The target is an L-rhamnose mutarotase from Paenibacillaceae: MAALKPDRAEEYERLHAEQPAEIAAQLRDKGFVHLDIYRSGLTLIMAWDVDPDREIEGRIVREEAEREWELRTGDCFAESWKEIPLIYKLDDHIHKAAELEVEEWGGVRED

The starting binder is a nanobody: QVQLQESGGGLVQAGGSLRLSCAASGNIFRIFSMGWYRQAPGKEREFVAAISSKGSTDYADSVKGRFTISRDNAKNTVYLQMNSLKPEDTAVYYCASFPFPYWGQGTQVTVSS

Predicted starting complex, target first:
Amino acid sequence: MAALKPDRAEEYERLHAEQPAEIAAQLRDKGFVHLDIYRSGLTLIMAWDVDPDREIEGRIVREEAEREWELRTGDCFAESWKEIPLIYKLDDHIHKAAELEVEEWGGVRED
Amino acid sequence: QVQLQESGGGLVQAGGSLRLSCAASGNIFRIFSMGWYRQAPGKEREFVAAISSKGSTDYADSVKGRFTISRDNAKNTVYLQMNSLKPEDTAVYYCASFPFPYWGQGTQVTVSS
């Protein structure tokens, strides 16, 4: 979770709409399965997952476009990213739904 | 609260040495490359050094041979060893993660002649 400066929220979205291909390539090469950013007012939420087996060790030399994008996005934060707890994943519970199908569903619908 | 916390800044005479530390929290450290930027008064923030999660390093030309970046994965900490310091190295030094930038608050380094 992060917080944007009030006068920088549109700039933050514009920067991501125009993200350099080099940044997307770095994320892919680090093994990100997905990375999504959501905004509500000045609050940002990022959700991501990484598969370490997808990581490709690539060039780490920073080009000017990459450095500029990192600096300009960093300038938009009133509060930089911090971790927040994950409180629910459906996949941790899907076996419970399967256990309910036999008795509740098959026998219930006469009323 | 903060994902990245810098320390180790201070006042040092030209030719001296400092070691900056950046402690990271959470799982971000193991996945992201880590590095340092700096900003001198009246100048734009500039790249200093980076180290990948696998230990590959990159340096700005202005610091090659004088600065060494390293990482301690057990402590989730990145270090910047700065030797042969010059007055031109005076700046606020920021720790950052890549490719998605978590930024620290910065630590002041002042090199006097």

The site combines target helices carrying L27, K30 and the stretch from E63 to L71, strands bearing M46, W48 and V50, and loops that include F32, E55 and W81. Numbering runs sequentially along each chain, without an antibody scheme. Nothing here has been made or tested: structures and binding effects are all computed.

What does I28→L do in CDR1? The isoleucine only grazes target E83. The design is predicted to bind more weakly than the starting nanobody, our first running best. It has no reliable modelled pose, and so faint an original contact does little to explain the loss.

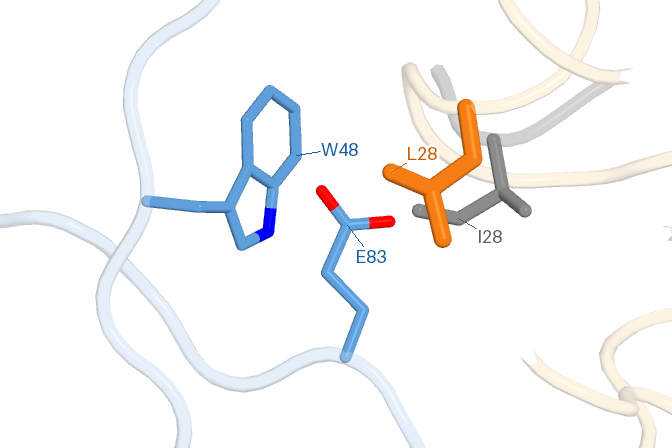
I28→L near target W48 and E83, with the old side chain gray, the new one orange and target residues blue. Here and below, any dashes link polar atoms that lie close in one sampled model; the text follows the consensus of the predictions, so the two can differ.

How does S53→L + S56→R fare in CDR2? S53 hydrogen-bonds to target K30 and E55, and S56 to target E57. Computed binding goes down, and the pose becomes uncertain. Leucine cannot make serine's hydrogen bonds and arginine needs far more room, but either could be responsible.

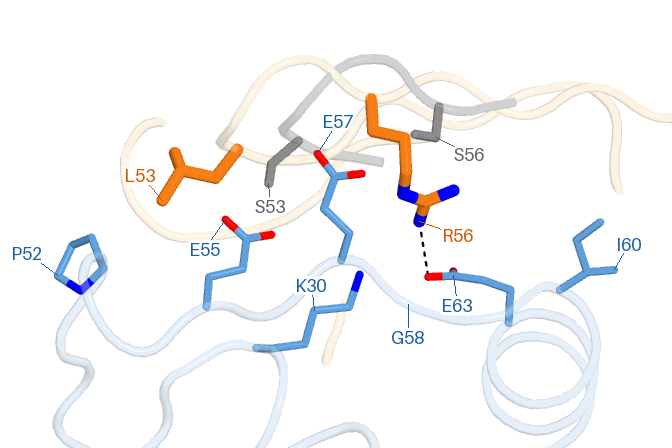
S53→L + S56→R with target K30, E55 and E57.

What about I31→M + F98→A? I31 rests against target F32, W48 and V50, while F98 in CDR3 meets target R62 and E70. This design is expected to be a weaker binder, with no dependable placement. Losing a large ring may cost packing, though the methionine could also contribute.

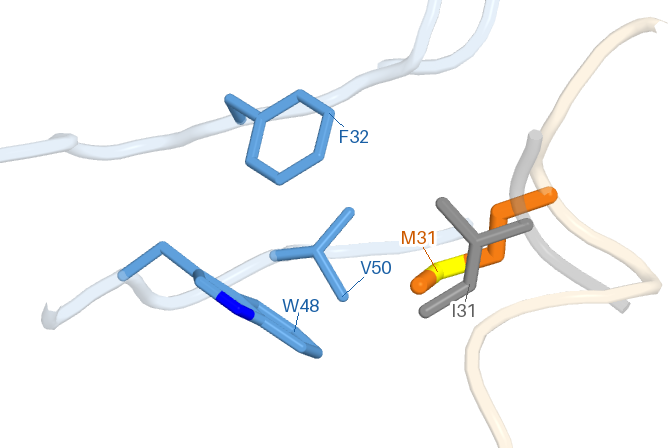
I31→M beside target F32, W48 and V50.

What happens with P99→Q? This CDR3 proline lies against target L27. The replacement is predicted to be damaging and leaves the pose unresolved. Proline may matter both as a nonpolar contact and as a restraint on the loop.

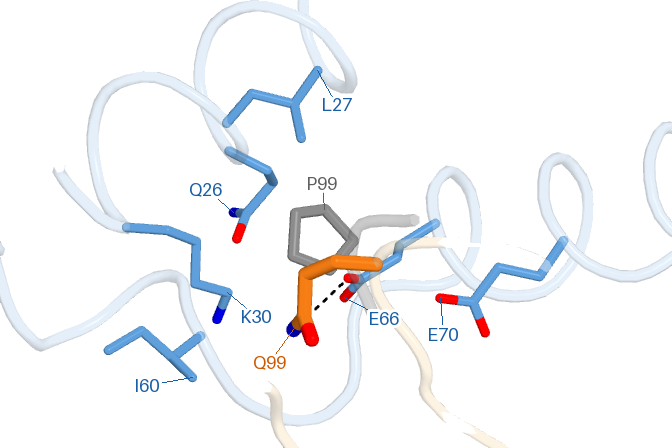
P99→Q near target Q26, L27 and K30.

How does Y102→L compare? The tyrosine sits against target M46 and W81. Predicted binding weakens, and no trustworthy pose emerges. A flat aromatic ring plausibly suits the tryptophan better than a branched side chain does.

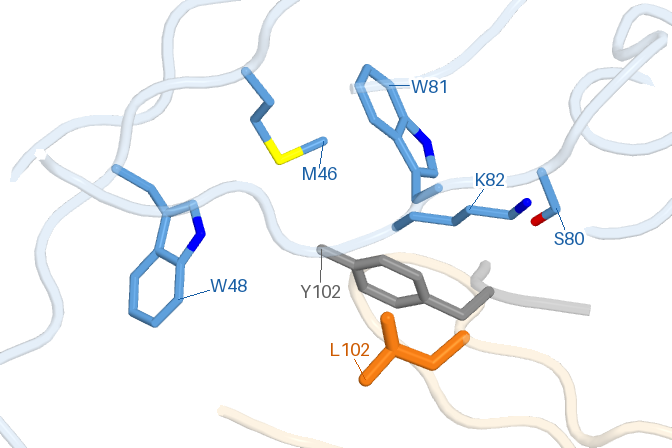
Y102→L with target M46 and W81.

What follows from the charge reversal D58→R? The aspartate touches target I60 and V61 and hydrogen-bonds to the backbone of target R62. Computed binding falls, without a settled pose. A long positive side chain may fit poorly near target R62 and R67.

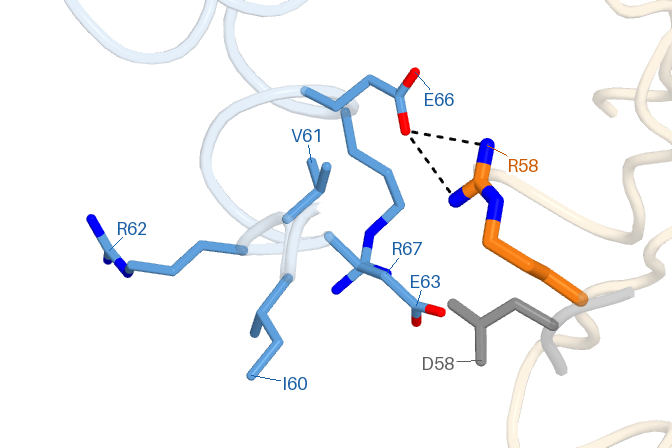
D58→R with target I60, V61, R62 and R67.

And F32→Y + S52→L? Binder F32 contacts the target's own F32, while S52 just brushes target I60. The design is predicted to bind more weakly, and its placement is unclear. Both replacements add bulk, but their effects cannot be separated.

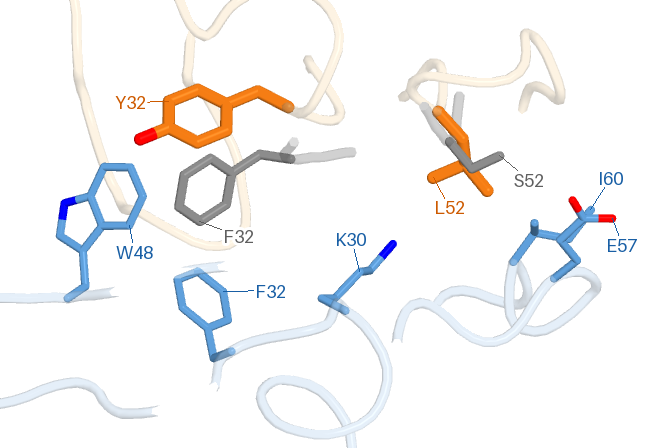
F32→Y + S52→L near target K30, F32 and I60.

What does S33→D + F100→V bring? S33 has only a glancing contact with target K30, and F100 lies against target H16, L35, I37 and M46. The design is expected to be a much stronger binder and becomes the running best. The pose shifts: D33 forms a salt bridge with target K30, despite the like charge of target E66 nearby, and V100 settles against target F32 and W48. Binder D58 now pairs with target R67. The new charge pair and the smaller hydrophobe may both favor this arrangement, so neither gets sole credit.

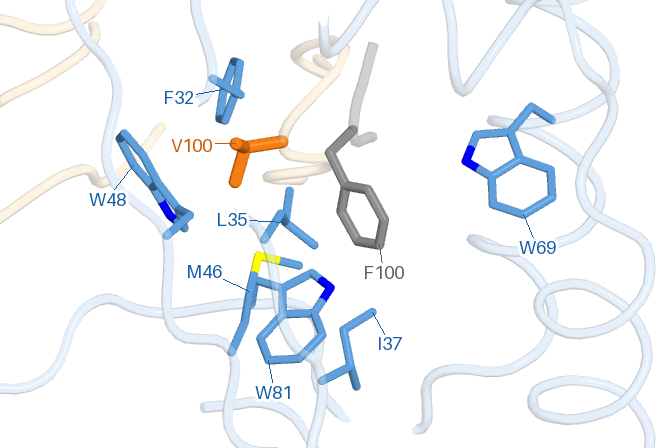
F100→V among target F32, L35, M46 and W48.

Where does D58→N lead? In the shifted pose, D58 makes its salt bridge with target R67 but also presses against the negative target E63. Computed binding rises sharply, making this the running best. N58 still touches E63, and binder I31 and S52 gain contacts with target F32 and V61, respectively. Removing the repulsion while keeping the shape apparently outweighs losing the salt bridge.

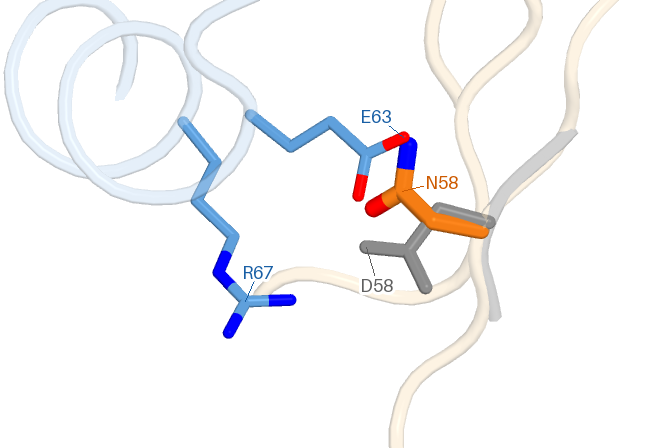
D58→N with target E63 and R67.

How does S97→T + P99→L play out? S97 hardly reaches target E70, whereas P99 nestles against target L27, K30 and F32. The pair is predicted to be very damaging. T97 finds no lasting contact. L99 meets target Q26 and L27 and makes a backbone hydrogen bond to target E66, but gives up K30 and F32. Binder R30 also loses its salt bridge to target E55. The loop may have been reshaped, by either replacement or both.

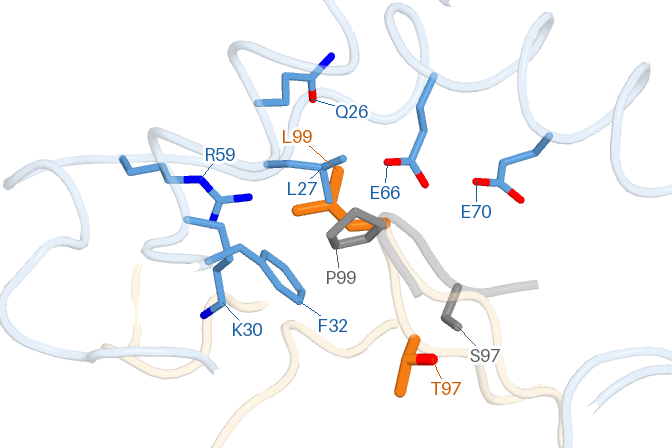
S97→T + P99→L near target Q26, L27, K30 and E66.

What is the effect of D33→H? The aspartate pairs with target K30 while lying against target E66. The design is predicted to bind far more weakly. Histidine touches K30 without a salt bridge, and the link between binder R30 and target E55 disappears too. Here, attraction to the lysine seems worth more than relief from the neighboring acid.

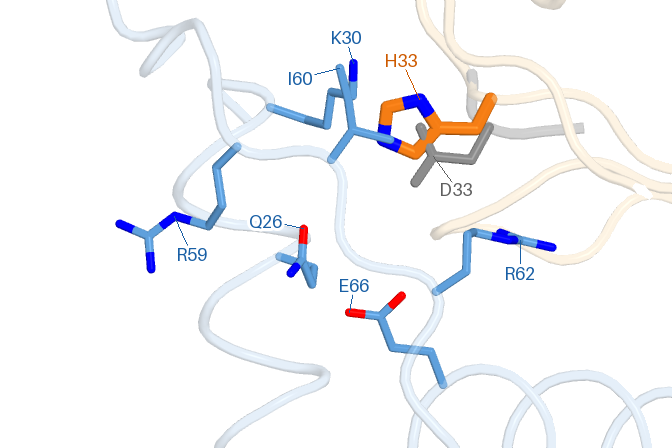
D33→H with target K30 and E66.

What comes of F32→L? By now this binder phenylalanine only skims target K30. The replacement is predicted to be advantageous and joins the running best. Leucine makes equally little contact, but binder N58 gains a hydrogen bond to target R67. The benefit may be indirect, since local contacts do not explain it.

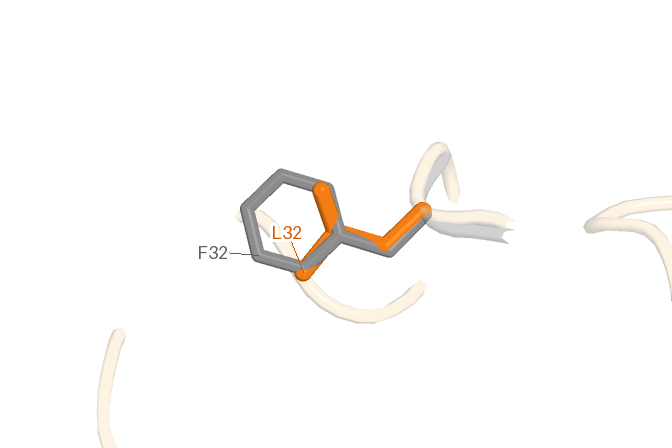
F32→L, with no target residue close enough to be drawn.

How does V100→A turn out? The valine fits against target F32 and W48. Computed binding drops steeply. Alanine touches target M46 instead, and binder S53 loses its hydrogen bond to target K30. A lone methyl group is probably too small to cover the aromatic patch.

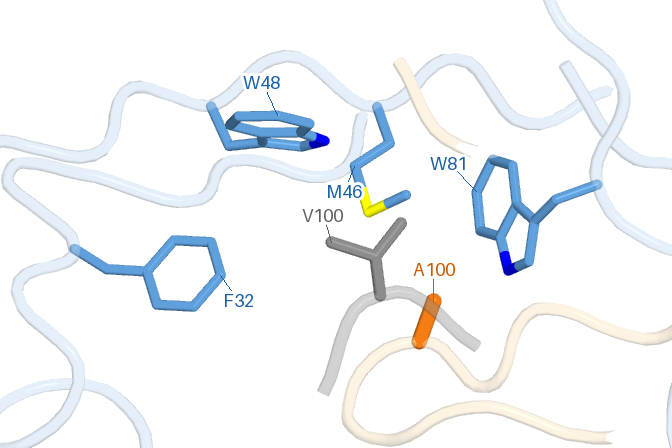
V100→A among target F32, M46 and W48.

What does N58→M change? The asparagine rests on target E63 and hydrogen-bonds to target R67. This design is expected to be a much weaker binder. Methionine keeps the E63 contact but loses the hydrogen bond, and binder S53 loses its own to target R59. Neutrality alone appears insufficient between these charged neighbors.

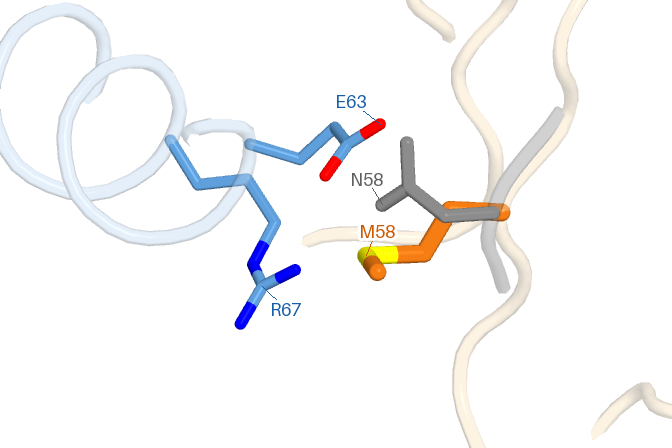
N58→M with target E63 and R67.

What about two aromatic rings, N58→Y + P99→W? The old residues contact target E63 and R67 at position 58, and target L27, K30 and F32 at position 99. Predicted binding falls a long way, and the complex cannot be placed reliably. Either ring might crowd a spot that suits a compact residue.

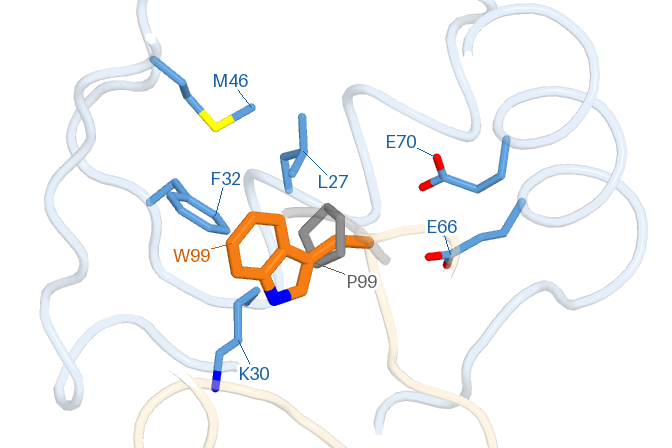
P99→W near target L27, K30 and F32.

How does Y102→Q fare? In the running best, the tyrosine lies against target W81. The design is predicted to bind much more weakly. Glutamine still touches W81 and even adds a hydrogen bond to its backbone, while binder Q3 loses contact with target E83. Together with the leucine result, this suggests that the ring itself matters.

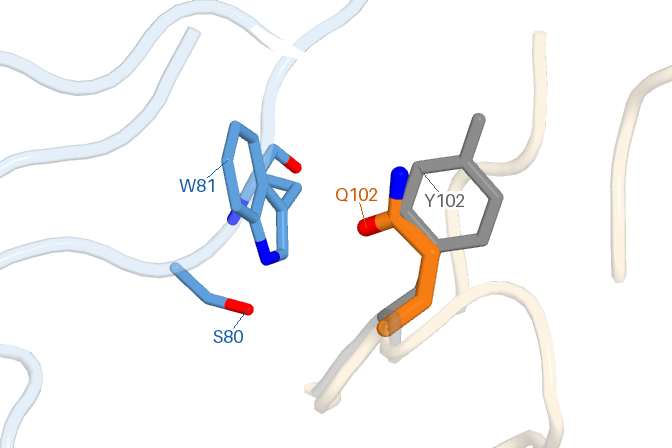
Y102→Q beside target S80 and W81.

What happens with N58→K? Again the asparagine starts against target E63, hydrogen-bonded to target R67. Computed binding goes down. Lysine touches E63 without forming a salt bridge, and the bond to R67 is gone. With both charges nearby, a short, neutral, polar group seems the best compromise.

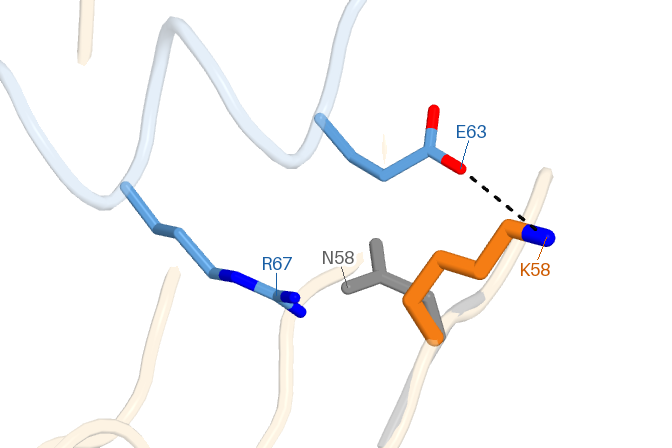
N58→K with target E63 and R67.

The best design overall carries F32→L + S33→D + D58→N + V at position 100 from F100→V. It has a confidently modelled interface and is predicted to bind far more tightly than the start: QVQLQESGGGLVQAGGSLRLSCAASGNIFRILDMGWYRQAPGKEREFVAAISSKGSTNYADSVKGRFTISRDNAKNTVYLQMNSLKPEDTAVYYCASFPVPYWGQGTQVTVSS

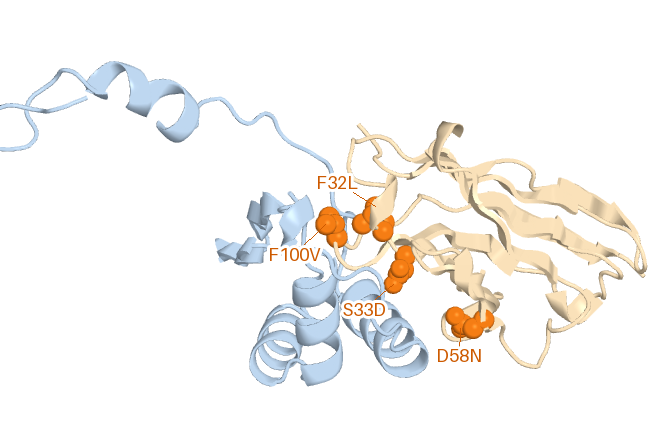
The final complex, with the target pale blue, the binder pale orange and side chains that differ from the start as orange spheres.

So what does this target want? The predictions favor compact nonpolar residues at the tip of CDR3: proline at 99 against target L27, K30 and F32, and valine at 100 against target F32 and W48. Aromatic rings flank them, with F98 spread across the target helices and Y102 against target W81. Binder I31 and the framework's Y37, F47 and W103 extend the packing, though none was tested alone.

On the polar side, the predictions favor aspartate at 33 for target K30 and asparagine at 58 between target E63 and R67, with S53 hydrogen-bonding to target K30 and R59. At the barely engaged position 32, leucine is preferred to phenylalanine. They argue against histidine at 33, charged or long side chains at 58, replacing the proline at 99, shrinking 100 to alanine, and giving up the ring at 102.